An acidic loop beside a greasy, aromatic patch sets the chemical problem here: a binder must answer negative charge and bury hydrophobic surface within one small footprint. The target is a thioesterase from the Bacteroidota/Chlorobiota group, and the sequence shown may be one domain of it. The binder is an antibody Fv, with heavy chain HC and light chain LC. Every structure and every outcome below is computed, not measured in an experiment.

Target sequence: MTDLPILHTSRIPVRWGDMDALGHVNNARYFTYAEQARIEWMHSALDGDWSESGPILASISADFKRPIVHPATVEVQVLGGEPGRSSLKQPYRLLVDGEVMCEMTGVIVWVSRETGRPVSLPEPIRAAATGAP

Starting binder: VH: EVQLVESGGGLVKPGGSLRLSCAASGFNIRNYAMSWVRQTPEKRLEWVATITKKGGKKYFPDSVQGRFTISRDNAKNSLYLQMNSLRAEDTAVYYCARNLIYPTPTGGTSWGQGTTVTVSS VL: DIVMTQTPLSLSVTPGQPASISCKSSQSLVQLGLGVGLNWYLQKPGQSPQLLIYLAEWQASGVPDRFSGSGSGTDFTLKISRVEAEDVGVYYCLQTYHKSFTFGGGTKVEIK

Numbering runs sequentially along each chain. On the target, the acidic loop holds Asp47, Gly48, Asp49 and Trp50. Beside it lie a helix with Gln36, Ile39, Glu40, Met42 and His43, and strands that include Gly54, Pro55 and, at one edge, Arg113. In the starting model, HC loops H2 and H3 cover much of the acidic loop, while the LC reaches the helix, Trp50 and Arg113. Each variant is compared with the working design, which at first is the starting binder.

## Variant 1: HC 105, HC 108 and LC 31

For the variant carrying HC proline 105 to serine, HC glycine 108 to proline and LC glutamine 31 to arginine, association with the target is predicted to be strongly disfavored relative to the working design. In H3, Pro105 rests on target His8, whereas Ser105 sits against His43. HC residue 108 makes no lasting contact either way, and LC residue 31, in L1, only grazes the target. The whole pose shifts, and HC Lys53 loses its hydrogen bonds to Ser44. Proline is rigid, so Pro108 may reshape H3, though nothing here isolates it.

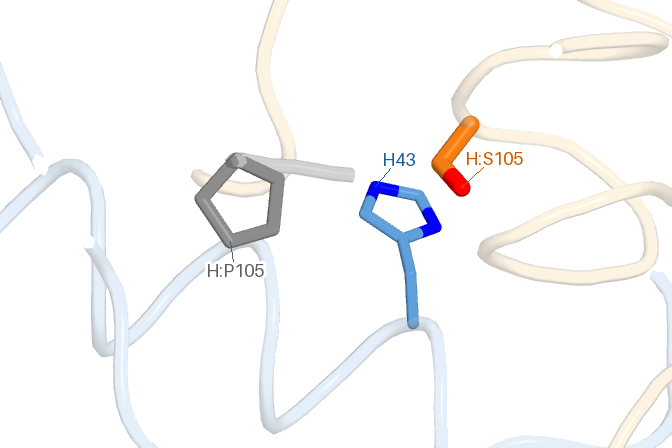
HC proline 105 to serine near target His43, with the old side chain gray, the new one orange, the target blue, and the old binder laid onto the new pose. Dashes in these pictures mark polar contacts in a single prediction; the text goes by what most predictions agree on, which may be fewer bonds.

## Variant 2: LC 32 and LC 99

After LC leucine 32 to isoleucine and LC lysine 99 to tyrosine, the binder is predicted to hold the target more loosely than the working design does. In L1, Ile32 keeps Leu32's contacts with Gly54 and Arg113. In L3, Lys99 brushes Gly48, and Tyr99 brushes Trp50 instead. Nearby, LC Tyr97 loses its hydrogen bonds to Trp50 and Glu52. One possible reason is that tyrosine removes a positive charge from beside the acidic loop.

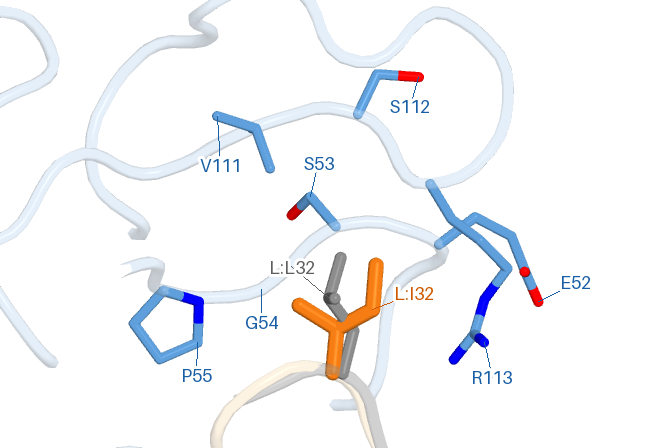
LC leucine 32 to isoleucine, with target residues Glu52, Ser53, Gly54, Pro55, Val111, Ser112 and Arg113.

## Variant 3: HC 57 and LC 35

If the working design is edited by HC lysine 57 to tyrosine and LC glycine 35 to serine, it is predicted to bind far less strongly. In H2, Lys57 forms a salt bridge with Asp49. Tyr57 still lies against Asp49 but, being neutral, cannot pair with its charge, which probably contributes to the loss. LC residue 35, in L1, touches the target only lightly before and after. The pose also moves, and HC Tyr102 gives up its contacts with Asp47.

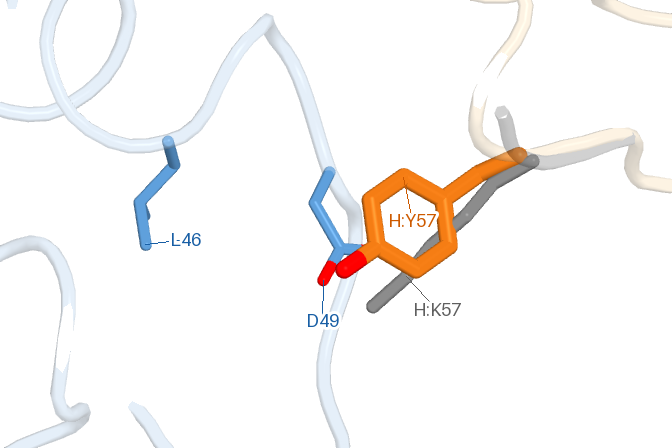
HC lysine 57 to tyrosine near target Leu46 and Asp49, with the old binder laid onto the new pose.

## Variant 4: HC 106 and LC 33

For the variant carrying HC threonine 106 to isoleucine and LC glycine 33 to valine, association is predicted to be strongly disfavored relative to the working design. Beforehand, Thr106 in H3 grazes Arg11, and Gly33 in L1 grazes Ile39 and Pro55. Afterwards the model cannot place either residue reliably against the target, so the new contacts offer no explanation.

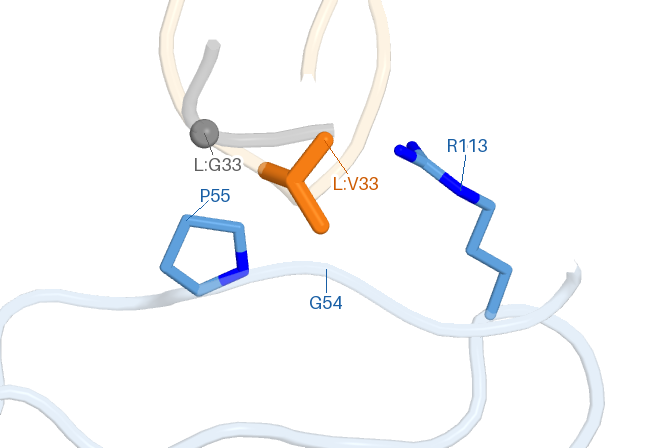
LC glycine 33 to valine, with target residues Gly54, Pro55 and Arg113.

## Variant 5: HC 54 and LC 58

After HC lysine 54 to arginine and LC tryptophan 58 to phenylalanine, the binder is predicted to hold the target more tightly than the working design does. In H2, residue 54 keeps its backbone hydrogen bond to Asp47, and its positive charge. In L2, Trp58 packs against Thr32 and Gln36 and hydrogen-bonds to Gln36; Phe58 keeps only the packing on Gln36. LC Tyr97 also loses its bond to Glu52. The listed contacts shrink, so they do not explain the gain. Both substitutions carry forward into the new working design.

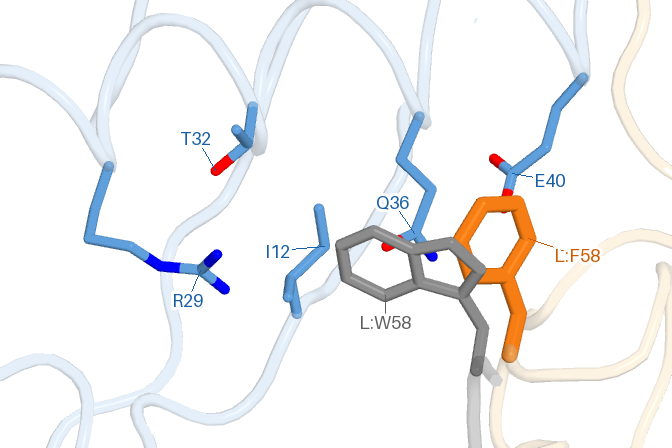
LC tryptophan 58 to phenylalanine, with target residues Ile12, Arg29, Thr32, Gln36 and Glu40.

## Variant 6: LC 32 and LC 97

If the working design is edited by LC leucine 32 to isoleucine and LC tyrosine 97 to phenylalanine, it is predicted to bind less strongly. Ile32 keeps its place against Gly54 but leaves Arg113, and LC Val30 loses its backbone bond to Arg113. In L3, Tyr97 packs on Trp50 and bonds to it through its backbone; Phe97 merely skims that residue. The weaker hold on Trp50 fits the outcome, but the contacts do not show why losing a hydroxyl group would cause it.

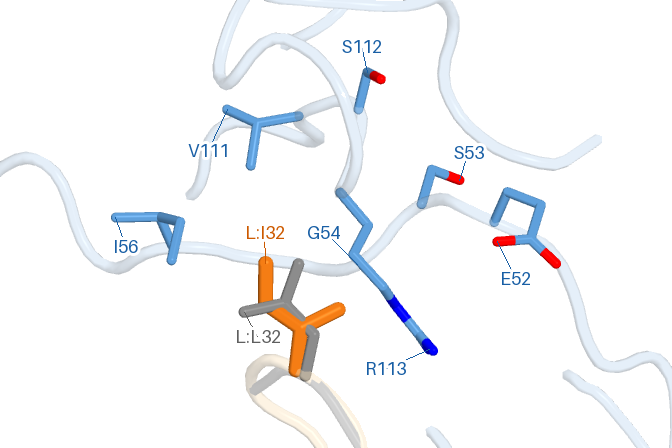
LC leucine 32 to isoleucine, with target residues Glu52, Ser53, Gly54, Ile56, Val111, Ser112 and Arg113.

## Variant 7: HC 54, LC 34 and LC 58

For the variant carrying HC arginine 54 to aspartate, LC leucine 34 to phenylalanine and LC phenylalanine 58 to glutamine, association is predicted to be strongly disfavored relative to the working design. Asp54 loses the backbone bond to Asp47, and HC Tyr102 loses its bond there too. In L1, Phe34 still packs among Met42, Leu46 and Pro55, while Gln58 gains a hydrogen bond to Gln36. Placing a negative charge near Asp47 is a likely liability, though the three substitutions arrive together.

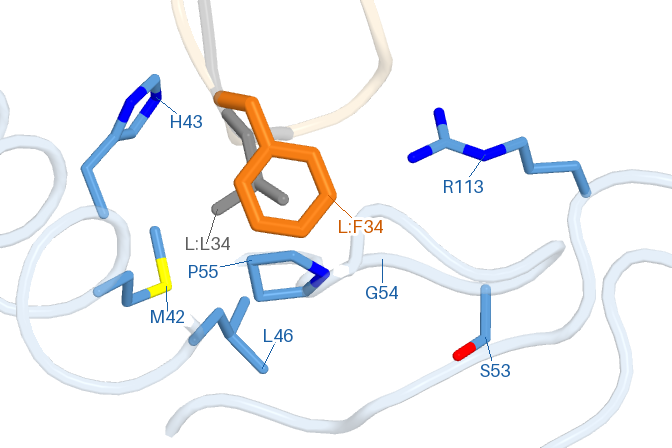
LC leucine 34 to phenylalanine, with target residues Met42, His43, Leu46, Ser53, Gly54, Pro55 and Arg113.

## Variant 8: HC 105, LC 31 and LC 32

After HC proline 105 to serine, LC glutamine 31 to arginine and LC leucine 32 to isoleucine, the binder is predicted to hold the target more tightly than the working design does. Pro105 sits against Ser10 and Glu40; Ser105 adds hydrogen bonds to Glu40 and to the backbone of Arg11. Arg31 now packs on Trp50, and Ile32 keeps Gly54 and Arg113. Serine's small polar side chain plausibly suits this polar edge, but no variant separates the three. All of them carry forward into the new working design.

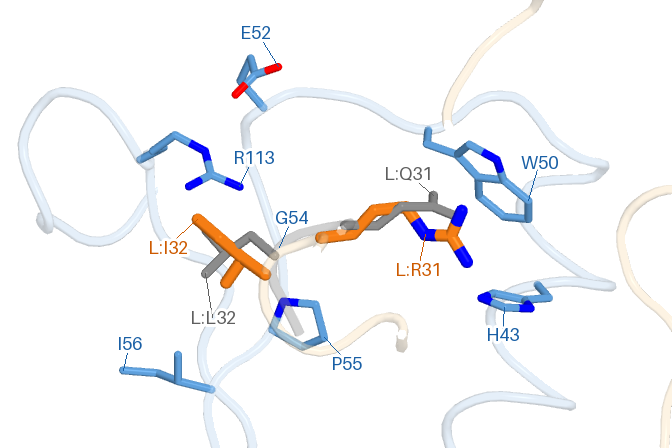
LC leucine 32 to isoleucine and LC glutamine 31 to arginine, with target residues His43, Trp50, Glu52, Gly54, Pro55, Ile56 and Arg113.

## Variant 9: HC 102, LC 35 and LC 96

If the working design is edited by HC tyrosine 102 to leucine, LC glycine 35 to leucine and LC threonine 96 to glutamine, it is predicted to bind less strongly. In H3, Tyr102 spreads over His43, Ser44 and the acidic loop, with a hydrogen bond to Asp47. Leu102 keeps only His43 and Trp50, and leucine's side chain cannot hydrogen-bond, a probable part of the loss. Leu35 gains packing on Ile39, while residue 96, in L3, just touches Trp50 throughout.

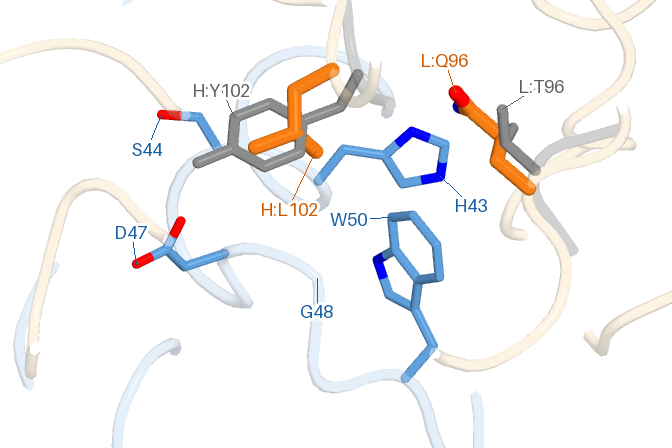
HC tyrosine 102 to leucine and LC threonine 96 to glutamine, with target residues His43, Ser44, Asp47, Gly48 and Trp50.

## Variant 10: HC 102 and LC 58

For the variant carrying HC tyrosine 102 to aspartate and LC phenylalanine 58 to tryptophan, association is predicted to be disfavored relative to the working design. Asp102 loses the tyrosine's broad contacts and sits close to Asp47, where like charges should repel. HC Arg54 also loses its salt bridge with Asp47. Trp58 regains Thr32 and a hydrogen bond to Gln36, yet the variant as a whole still falls short.

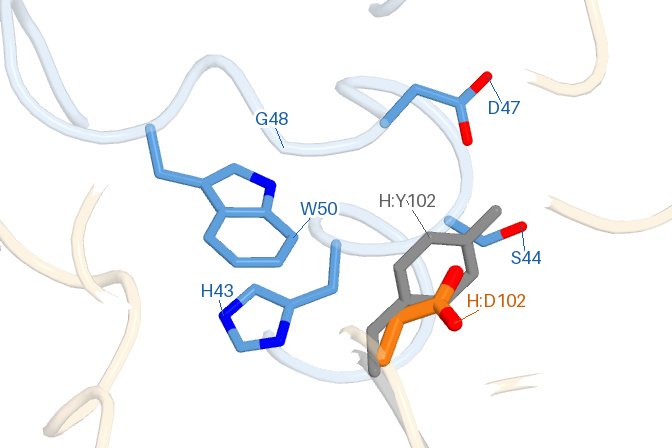
HC tyrosine 102 to aspartate, with target residues His43, Ser44, Asp47, Gly48 and Trp50.

## Variant 11: HC 106 and LC 55

After HC threonine 106 to alanine and LC leucine 55 to phenylalanine, the binder is predicted to hold the target about as tightly as the working design does. Thr106 packs on Arg11, whereas Ala106 scarcely meets Thr9. In L2, Leu55 rests on His43, and the larger Phe55 also reaches Ile39. That added hydrophobic contact may offset the loss at 106.

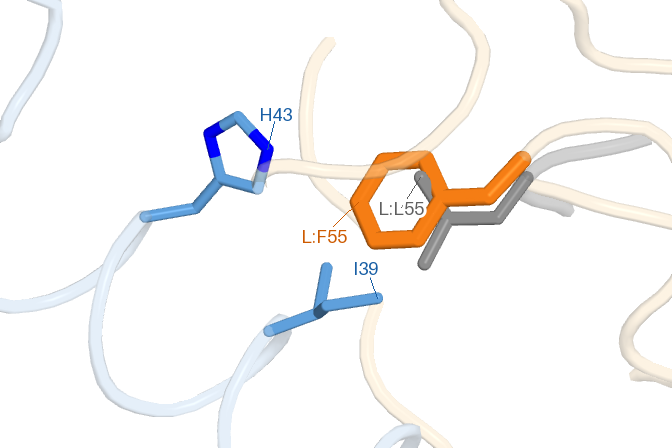
LC leucine 55 to phenylalanine, with target residues Ile39 and His43.

## Variant 12: HC 104, HC 105 and LC 32

If the working design is edited by HC threonine 104 to tyrosine, HC serine 105 to tyrosine and LC isoleucine 32 to serine, it is predicted to bind far less strongly. Tyr104 leaves His8 but gains a hydrogen bond to His43. Tyr105 abandons Ser10, Arg11 and Glu40 for His43 and Ser44, and Ser32 gives up its packing on Gly54. Bulky rings in place of small H3 side chains probably force this rearrangement, though the share of each substitution is unknown.

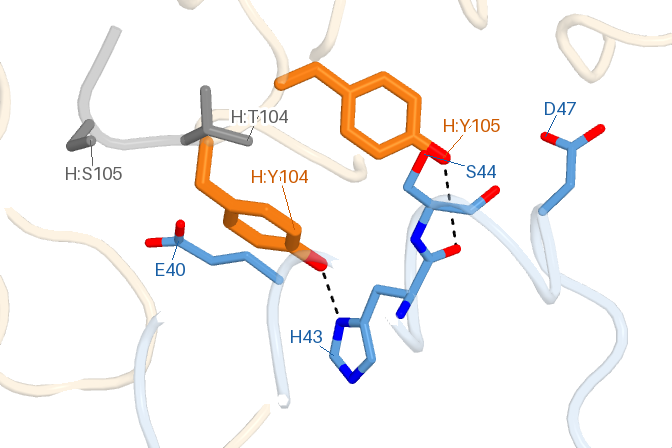
HC serine 105 to tyrosine and HC threonine 104 to tyrosine, with target residues Glu40, His43, Ser44 and Asp47 and the old binder laid onto the new pose.

## Variant 13: HC 54, LC 31 and LC 58

For the variant carrying HC arginine 54 to asparagine, LC arginine 31 to phenylalanine and LC phenylalanine 58 to tryptophan, association is predicted to be on par with the working design. Arg54 has a salt bridge with Asp47 and a hydrogen bond to the backbone of Ala45; neutral Asn54 keeps only its backbone bond to Asp47. Meanwhile Phe31 packs on His43 and Trp50, and Trp58 on Ile12, Thr32 and Gln36. The extra aromatic contact may compensate for the lost charge pair.

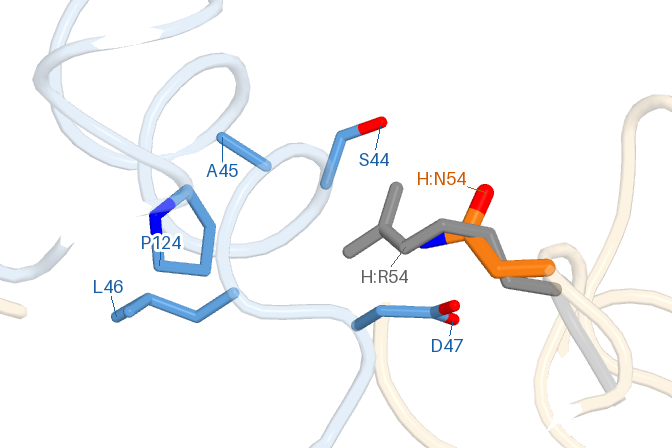
HC arginine 54 to asparagine, with target residues Ser44, Ala45, Leu46, Asp47 and Pro124.

## Variant 14: LC 31 and LC 98

After LC arginine 31 to lysine and LC histidine 98 to valine, the binder is predicted to hold the target about as tightly as the working design does. Arg31 and His98, the latter in L3, both pack on Trp50. Lys31 only grazes Trp50 and Arg113, and Val98 has no stable partner. HC Arg54 also loses several contacts. The contact changes do not explain why the prediction holds level.

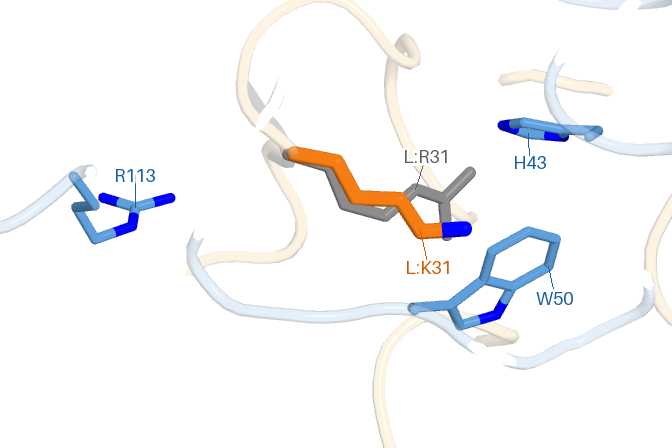
LC arginine 31 to lysine, with target residues His43, Trp50 and Arg113.

## Variant 15: HC 52, LC 59 and LC 98

If the working design is edited by HC threonine 52 to lysine, LC glutamine 59 to aspartate and LC histidine 98 to tyrosine, it is predicted to bind just as strongly. In H2, Lys52 keeps Thr52's packing on Asp47 and adds a salt bridge with Asp49. In L2, Gln59 grazes Pro13 and Arg15, while Asp59 pairs with Arg15. Tyr98 stays against Trp50. However, HC Arg54 loses its salt bridge with Asp47, so the charge gains and losses may roughly cancel.

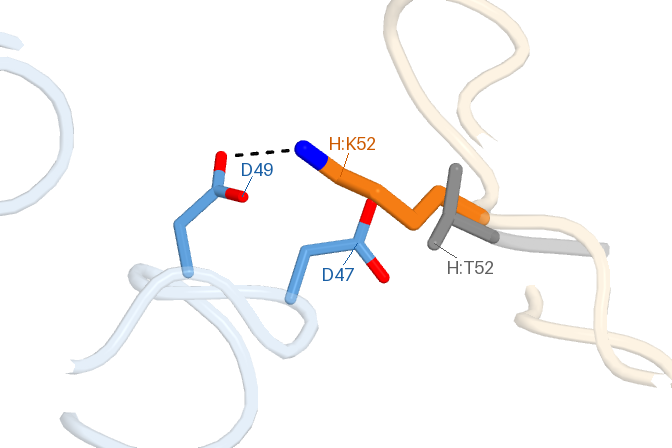
HC threonine 52 to lysine, with target residues Asp47 and Asp49.

## Variant 16: HC 33, LC 33 and LC 35

For the variant carrying HC alanine 33 to threonine, LC glycine 33 to arginine and LC glycine 35 to glutamate, association is predicted to be disfavored relative to the working design. HC residue 33, in H1, brushes Asp47 either way. LC Arg33 finds no lasting contact, while Glu35 hydrogen-bonds to His43 and packs on Trp50. Yet LC Leu34 loses Leu46, and HC Tyr102 loses Trp50. Large charged side chains in place of two glycines may disturb their neighbors.

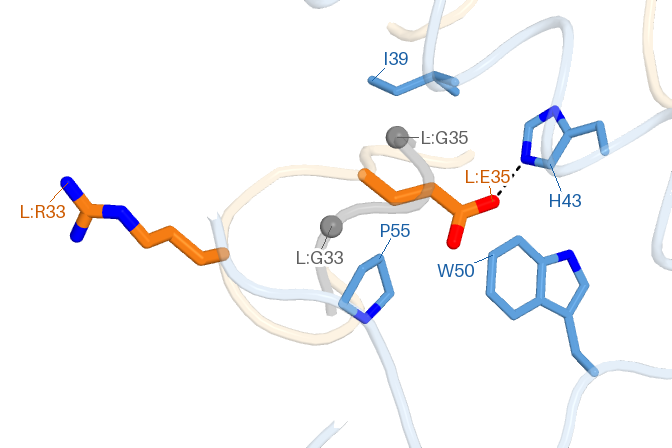
LC glycine 35 to glutamate and LC glycine 33 to arginine, with target residues Ile39, His43, Trp50 and Pro55.

## The final design

The working design from variant 8 is the best overall, and is predicted to bind more strongly than the starting binder. It carries HC Arg54 and Ser105, and LC Arg31, Ile32 and Phe58.

Final binder: VH: EVQLVESGGGLVKPGGSLRLSCAASGFNIRNYAMSWVRQTPEKRLEWVATITKRGGKKYFPDSVQGRFTISRDNAKNSLYLQMNSLRAEDTAVYYCARNLIYPTSTGGTSWGQGTTVTVSS VL: DIVMTQTPLSLSVTPGQPASISCKSSQSLVRIGLGVGLNWYLQKPGQSPQLLIYLAEFQASGVPDRFSGSGSGTDFTLKISRVEAEDVGVYYCLQTYHKSFTFGGGTKVEIK

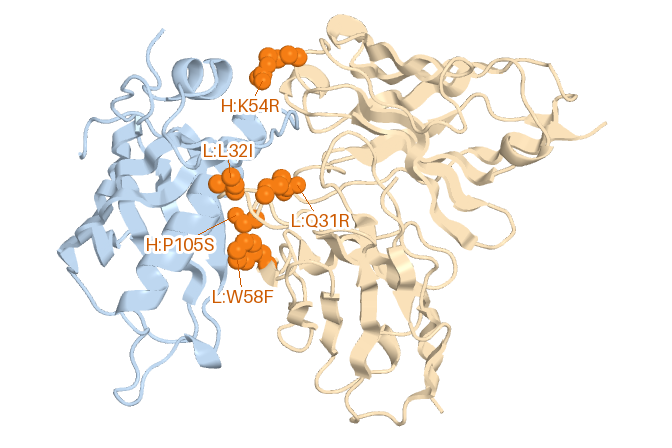
The whole final complex, target pale blue and binder pale orange, with the side chains that differ from the start as orange spheres.

## What this target wants from a binder

Toward Asp47 and Asp49, the predictions favor positive or neutral polar side chains in H2. Lysine at HC 57 pairs with Asp49, and its one replacement fares badly. At HC 54, arginine sits in the best design, asparagine is tolerated in company, and aspartate appears only in a strongly disfavored variant. HC 102 favors tyrosine, which combines packing with a hydrogen bond; leucine and aspartate both accompany losses.

HC 105 seems to favor a small polar residue. Serine belongs to the best design, although it also appears in the poor first variant beside Pro108, and tyrosine arrives with a large loss.

On the LC, position 34 favors leucine for the pocket around Met42, Leu46 and Pro55. Position 32 accepts leucine or isoleucine, while serine there appears only in a poor variant. Position 58 accepts phenylalanine or tryptophan, and tyrosine at 97 looks worth keeping for Trp50. Positions 31 and 98 are forgiving.

The things to avoid are acidic groups facing the acidic loop, bulk at HC 104 and 105, and replacements for the L1 glycines at 33 and 35, which occur only in disfavored variants. Most of these substitutions were modelled in company, so each lesson is a lead to test singly, not a settled rule.